Swapping residues in an antibody against an ArsR family regulator

The starting design is an antibody Fv modelled against an ArsR family transcriptional regulator from Acidobacteriota, possibly just one domain of it.

Target: MAHAALSLDRFLHAIADPTRRRILCALREKGGCSLDKETGLCASDIEQRVKLAQPTVSHHMRILEKAGVVEAKREGHWRWYRRNEKLIAEMMRGLKGQL

Starting design: VH: EVQLVESGGGLVQPGGSLRLSCAASGLTDDYDYMSWVRQAPGKGLEWVSVFDDEGKIYNADSVKGRFTISRDNSKNTLYLQMNSLRAEDTAVYYCARINSAFASIVWGQGTTVTVSS VL: DIQMTQSPSSLSASVGDRVTITCRASQSIGRDLNWYQQKPGKAPKLLIYAASRLQSGVPSRFSGSGSGTDFTLTISSLQPEDFAIYYCQEDYLENGVPTFGPGTKVDIK

Here is the predicted structure of the unmutated complex.
Amino acid sequence: MAHAALSLDRFLHAIADPTRRRILCALREKGGCSLDKETGLCASDIEQRVKLAQPTVSHHMRILEKAGVVEAKREGHWRWYRRNEKLIAEMMRGLKGQL
Amino acid sequence: EVQLVESGGGLVQPGGSLRLSCAASGLTDDYDYMSWVRQAPGKGLEWVSVFDDEGKIYNADSVKGRFTISRDNSKNTLYLQMNSLRAEDTAVYYCARINSAFASIVWGQGTTVTVSS
Amino acid sequence: DIQMTQSPSSLSASVGDRVTITCRASQSIGRDLNWYQQKPGKAPKLLIYAASRLQSGVPSRFSGSGSGTDFTLTISSLQPEDFAIYYCQEDYLENGVPTFGPGTKVDIK
């Protein structure tokens, strides 16, 4: 129970920021990642879509990743991000249950 | 805006040793792969040693047991200790650092190692 | 270990020509292939990463394609500053260092 409440709080903190919500919307789109991926963007794609400097994008991605809202995958030397749709759905249901 | 400067190259006899240094300036906390890449005169590029984002070290077969990559984070410096040098180790040695998230790589200008009697 | 080959080893071309360089890996590497440009006396410059992604600041006349074992770098309209040596490089990391191909020299015709 304490861990579930902390997870919801961390999730709410992660999505409270308008910039992080813009990033999550951008991550719904195909970004030219792997030919086999349906969705996902590298940080360079995110930078272009949200038009923010690299340190700012890096800061927001760290918060989203730490909250589990996005997942990072490494292919070769490079990192790719995608939304954790299962966690987002669980957290939205949990939030609805508390309101 | 990260800049890398290599040093420590020079002329050495076969069987000798050298330590190369790669000093980084600028913000380096987003660069998570650190490497040495060499190029013999008139030849192609060869990765010789890699320090990955988890601190694991990989060496090319041609240098295993002879070369050791290391770093000193307090000085933002990467090292390559080269022992038991051979004529075929003669090359320009580049330091390279990779930012995996933003798909960028920064190179130094290289330092020349010549192994000759 | 992964062996990388490139074809051709050298070519001569004129400004405005379309240039195609191929790279082959000895095993499937998915899309874990990068393209570099190197001019004499200079460090290499990353052009293409992940087989087809254009690096920031690289002109759109450069493009990459392929997956698995066969990869292609294309320069749609060669410019004077494009005369250089081009290397493919795999970063399919399985407890080893990346491997460069042997290079393709692009010369003025």

Numbering is sequential along each chain. Heavy CDR-H3 lies between the target's helices and the strand carrying Arg79, while both chains surround target His77 and Trp78. Nothing here is measured: structures are predicted, and a computed score decides each outcome. Each variant is built on, and compared with, the best design so far, called the template.

1. Q: What does light D91S do? In CDR-L3, Asp91 touches target Gly76 and His77 and hydrogen-bonds to the His77 backbone and Trp78. A: The modelled interface deteriorates sharply, leaving no reliable pose. Serine is probably too short to maintain those bonds.

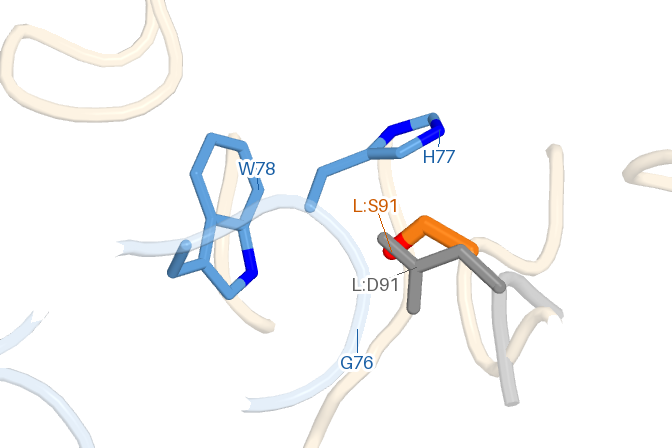
Light D91S by target Gly76, His77 and Trp78, with the old side chain gray, the new one orange and target residues blue. In every panel, a dashed line is a polar contact in that particular model; the text goes by what most predictions agree on, which may be fewer bonds.

2. Q: How does light P98L fare, where the CDR-L3 proline only grazes target His77? A: It underperforms in silico. Leucine does rest against His77, and heavy Asp30 gains a salt bridge to target Arg62. Losing proline's hold on the loop shape may outweigh these gains.

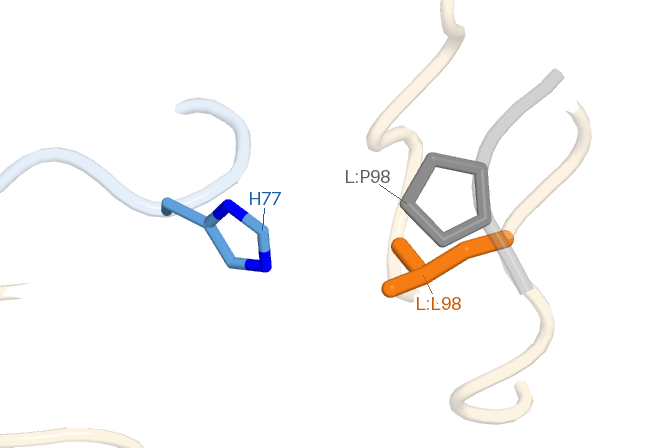
Light P98L beside target His77.

3. Q: What about light R31G with D32G in CDR-L1? Arg31 has no stable contact; Asp32 touches target Gly76 and bonds to its backbone, near the like-charged Glu75. A: The pair is far inferior by the score, and no dependable pose emerges. Adjacent glycines may loosen the loop, though neither swap is tested alone.

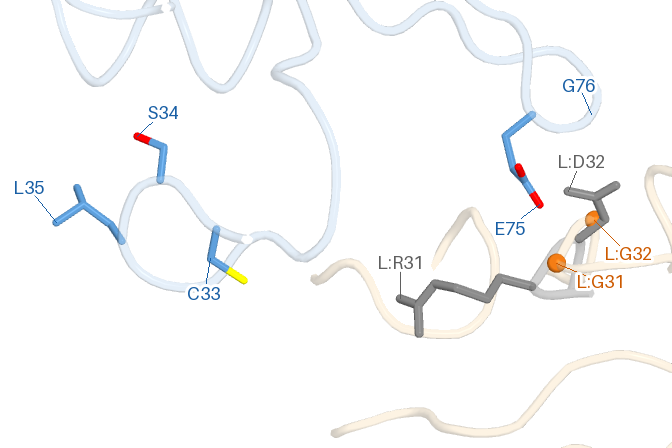
Light R31G and D32G near target Leu35, Glu75 and Gly76.

4. Q: What follows from heavy Y33G plus S100E? Tyr33, in CDR-H1, leans on target His77. Ser100, in CDR-H3, bonds to target Arg74 and the His77 backbone, and touches Arg79, pairing backbone to backbone. A: The combination is computed to be highly unfavorable, with no trustworthy pose. Removing the ring, crowding in a charged glutamate, or both could be responsible.

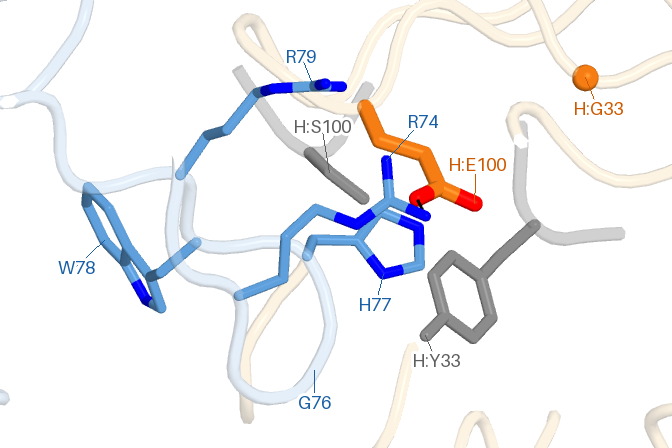
Heavy Y33G and S100E by target Arg74, His77 and Arg79.

5. Q: How does heavy F102Y compare? This CDR-H3 phenylalanine sits against target Ala43, Gln54 and Val57, and its backbone bonds to Ser44. A: The swap is expected to reduce affinity. Tyrosine keeps Ala43 and Gln54 and bonds to the Gln54 backbone, but loses Val57 and Ser44. The hydroxyl seems to shift the ring within a snug site.

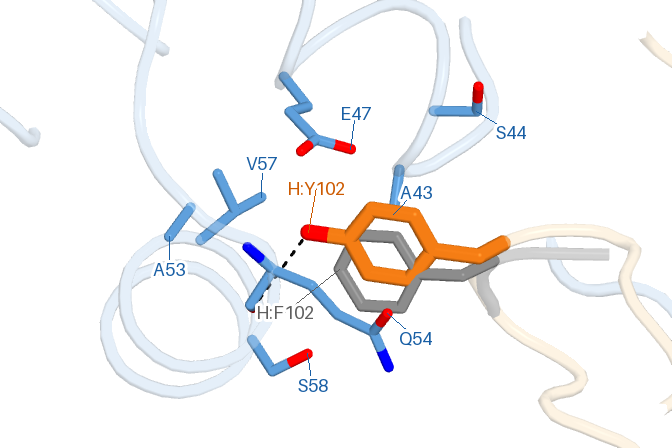
Heavy F102Y among target Ala43, Ser44, Gln54 and Val57.

6. Q: What happens with heavy Y33Q, replacing the ring against target His77? A: The modelled interface deteriorates. Glutamine still meets His77 and polar contacts appear elsewhere, although light Asn34 no longer rests on target Trp78. The contacts offer no clear explanation; a flat ring may simply support histidine better.

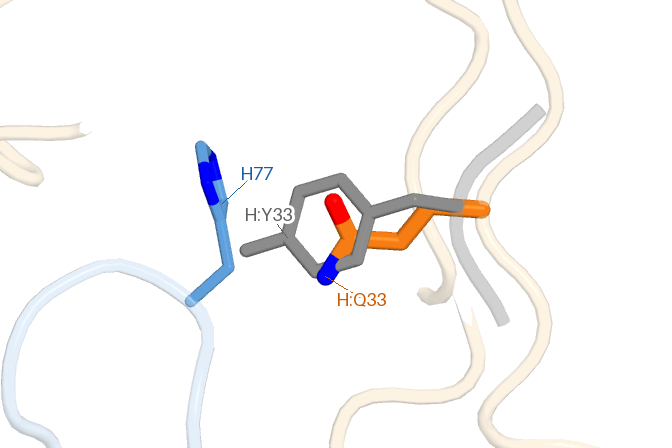
Heavy Y33Q at target His77, with the old binder laid onto the new pose.

7. Q: What comes of heavy A103R with light D32N? Ala103, in CDR-H3, touches target Trp78, and Asp32 lies on target Gly76 near Glu75. A: The score is essentially unchanged, so the template stays. Arginine adds contact with target Cys33 and Cys42. Asparagine removes the like-charge pairing and keeps the Gly76 backbone bond, but not the packing. Gains and losses may cancel.

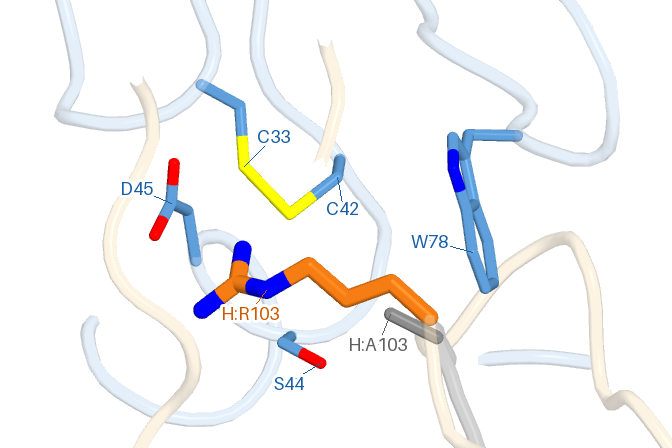
Heavy A103R by target Cys33, Cys42 and Trp78.

8. Q: And light R31L with R53L? Arg31 has no lasting partner, while Arg53, in CDR-L2, touches and bonds to target Gly32 and forms a salt bridge with Asp45. A: The variant roughly ties in silico and is not kept. Leu31 brushes target Leu35 and Glu75, and Leu53 settles against Ser34 and Leu35. Nonpolar contact may compensate for the lost bridge.

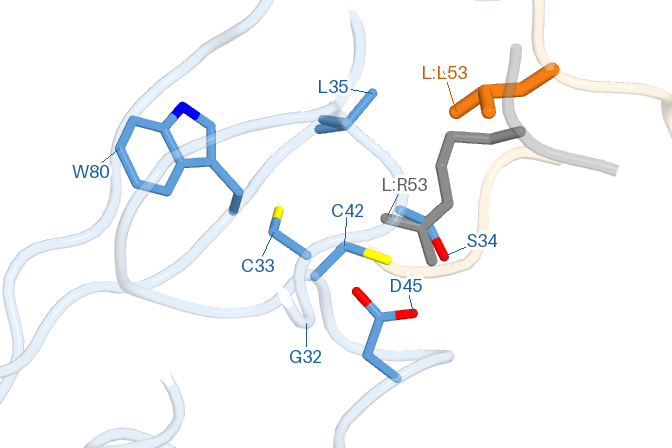
Light R53L near target Gly32, Ser34, Leu35 and Asp45.

9. Q: What do heavy S100A and A103P do together? Ser100 bonds to target Arg74, His77 and Arg79, and Ala103 touches target Trp78. A: The modelled interface improves, and this becomes the template. Ala100 retains only the backbone pairing with Arg79, while Pro103 contacts both Cys42 and Trp78. Heavy Asp52 picks up a salt bridge to Arg74, and heavy Phe102 trades its bond to target Ser44 for packing. Proline may steady CDR-H3, but the credit belongs to the pair.

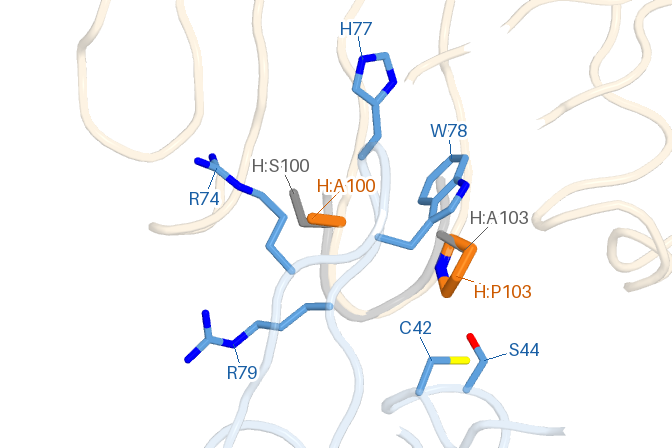
Heavy S100A and A103P by target Cys42, Arg74, Trp78 and Arg79.

10. Q: Where does heavy Y33E lead? In this template, Tyr33 bonds to target Arg74 as well as touching His77. A: It is inferior by the score. Glutamate forms a salt bridge with Arg74 and a hydrogen bond with His77, yet the packing on His77 goes, and light Asp32 lets go of target Gly76. As with glutamine, polar contacts seem a poor substitute for the ring.

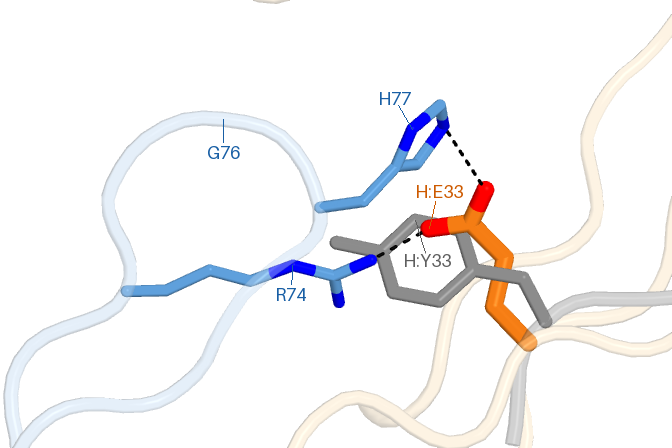
Heavy Y33E by target Arg74, Gly76 and His77.

11. Q: What is the effect of heavy A101Y, where the CDR-H3 alanine makes only a backbone-to-backbone bond with target Ala43? A: It is computed to be unfavorable. Tyrosine preserves that bond and adds packing on target Arg79 and Tyr81. These contacts do not explain the decline, though the rigid ring may fit awkwardly.

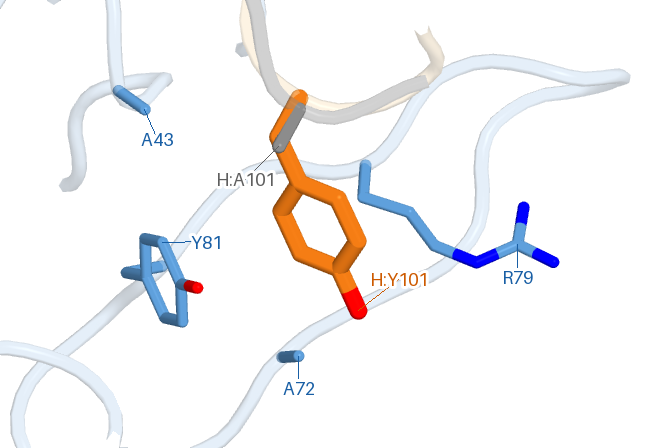
Heavy A101Y near target Ala43, Arg79 and Tyr81.

12. Q: How do heavy F102Q and P103W perform? Phe102 nestles against target Ala43, Ser44, Gln54 and Val57, and Pro103 against Cys42 and Trp78. A: The variant underperforms badly in silico and yields no credible pose. It exchanges an aromatic ring for a polar chain and a compact proline for a bulky indole; either could disrupt the loop's fit.

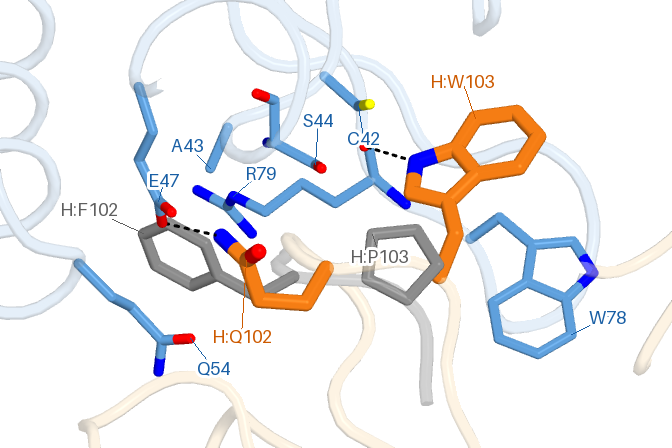
Heavy F102Q and P103W by target Cys42, Ala43, Gln54 and Trp78.

13. Q: What about heavy F102I alone, at that same site by target Gln54 and Val57? A: It is expected to reduce affinity greatly, and the pose becomes uncertain. Isoleucine is nonpolar too, but its shorter, branched shape probably cannot cover the surface that the ring does.

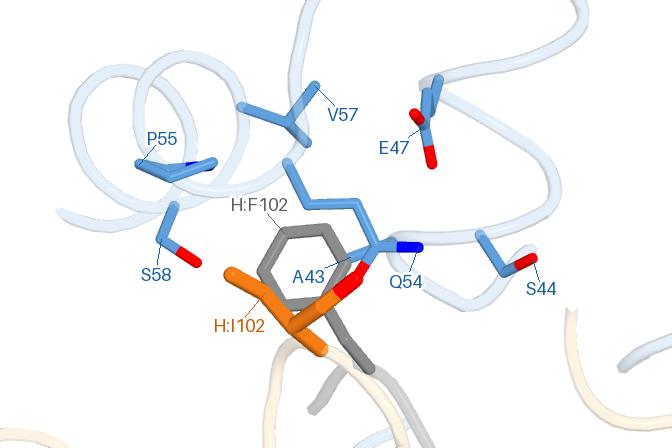
Heavy F102I among target Ala43, Ser44, Gln54 and Val57.

14. Q: What results from heavy D53F plus N99S? Asp53, in CDR-H2, touches target Arg74 and forms a salt bridge with it; Asn99, in CDR-H3, skims target Trp78. A: The pair is computed to be about neutral and is set aside. Phe53 only grazes target Arg79, and Ser99 still skims Trp78. Heavy Asp52 also loses its bridge to Arg74, perhaps offset by new bonds from heavy Tyr31 to Arg79 and light Asp91 to target His77.

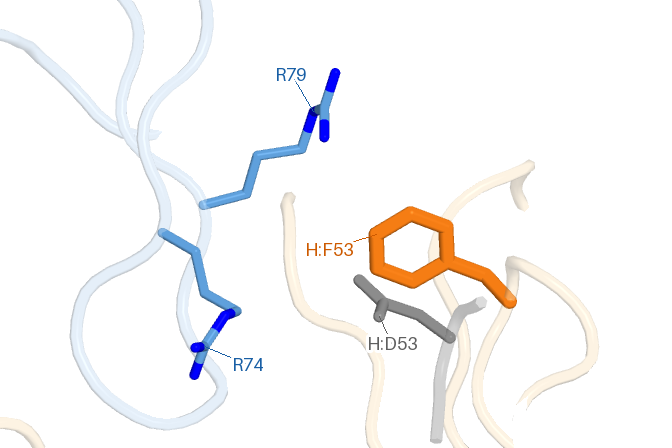
Heavy D53F near target Arg74 and Arg79.

15. Q: What does heavy A101Q do, replacing the alanine whose backbone pairs with target Ala43? A: It outperforms the template in silico and takes its place. Glutamine keeps the pairing, lies against target Ala43 and Ser58, and hydrogen-bonds to Ser58 and Tyr81. Heavy Phe102 now reaches Ser58 too. Unlike tyrosine, the flexible amide links a helix and a strand through their hydroxyls, which likely explains the gain.

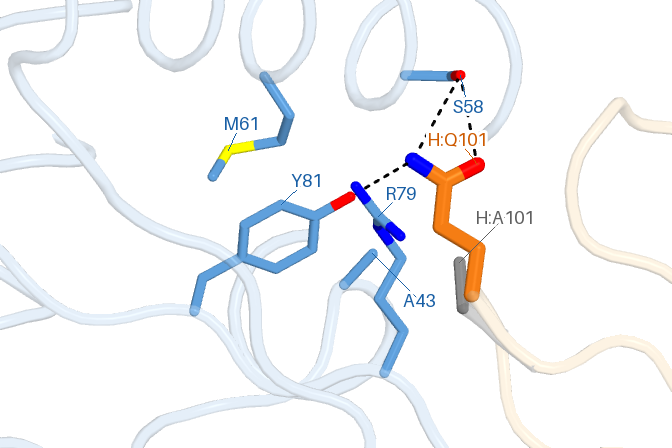
Heavy A101Q between target Ala43, Ser58 and Tyr81.

16. Q: How does heavy F102L fare, with Phe102 now touching target Ala43, Ser44, Gln54, Val57 and Ser58? A: The modelled interface deteriorates severely, with no convincing pose. Together with the isoleucine result, this suggests that the site needs a broad, flat ring as well as nonpolar character.

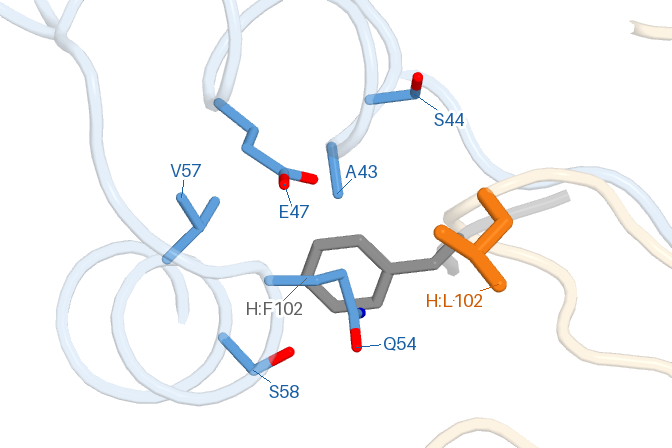
Heavy F102L among target Ala43, Gln54, Val57 and Ser58.

The best design overall is variant 15, carrying heavy S100A, A101Q and A103P. It is far superior to the start by the score, and its interface is predicted with confidence.

Final design: VH: EVQLVESGGGLVQPGGSLRLSCAASGLTDDYDYMSWVRQAPGKGLEWVSVFDDEGKIYNADSVKGRFTISRDNSKNTLYLQMNSLRAEDTAVYYCARINAQFPSIVWGQGTTVTVSS VL: DIQMTQSPSSLSASVGDRVTITCRASQSIGRDLNWYQQKPGKAPKLLIYAASRLQSGVPSRFSGSGSGTDFTLTISSLQPEDFAIYYCQEDYLENGVPTFGPGTKVDIK

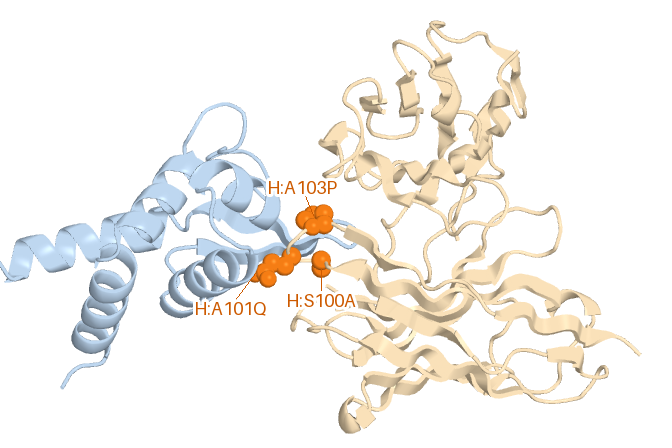
The final complex, with the target pale blue, the binder pale orange and the changed side chains as orange spheres.

The predictions favor a closely fitted heavy CDR-H3: phenylalanine at 102 against the target's helices, glutamine at 101 reaching target Ser58 and Tyr81, and alanine at 100 paired with proline at 103, keeping the backbone bond to target Arg79 and covering Cys42 and Trp78. Around target His77 and Trp78, they favor the ring of heavy Tyr33, the hydrogen-bonding carboxylate of light Asp91 and the proline at light 98.

The salt bridges from light Arg53 and heavy Asp53 look more negotiable, though each was changed only as part of a pair. The predictions argue against replacing heavy Phe102, even with close relatives, and against tyrosine at heavy 101, glutamine or glutamate at heavy 33, and twin glycines in light CDR-L1. Extra contacts alone do not ensure a better modelled interface; side-chain shape appears to matter more.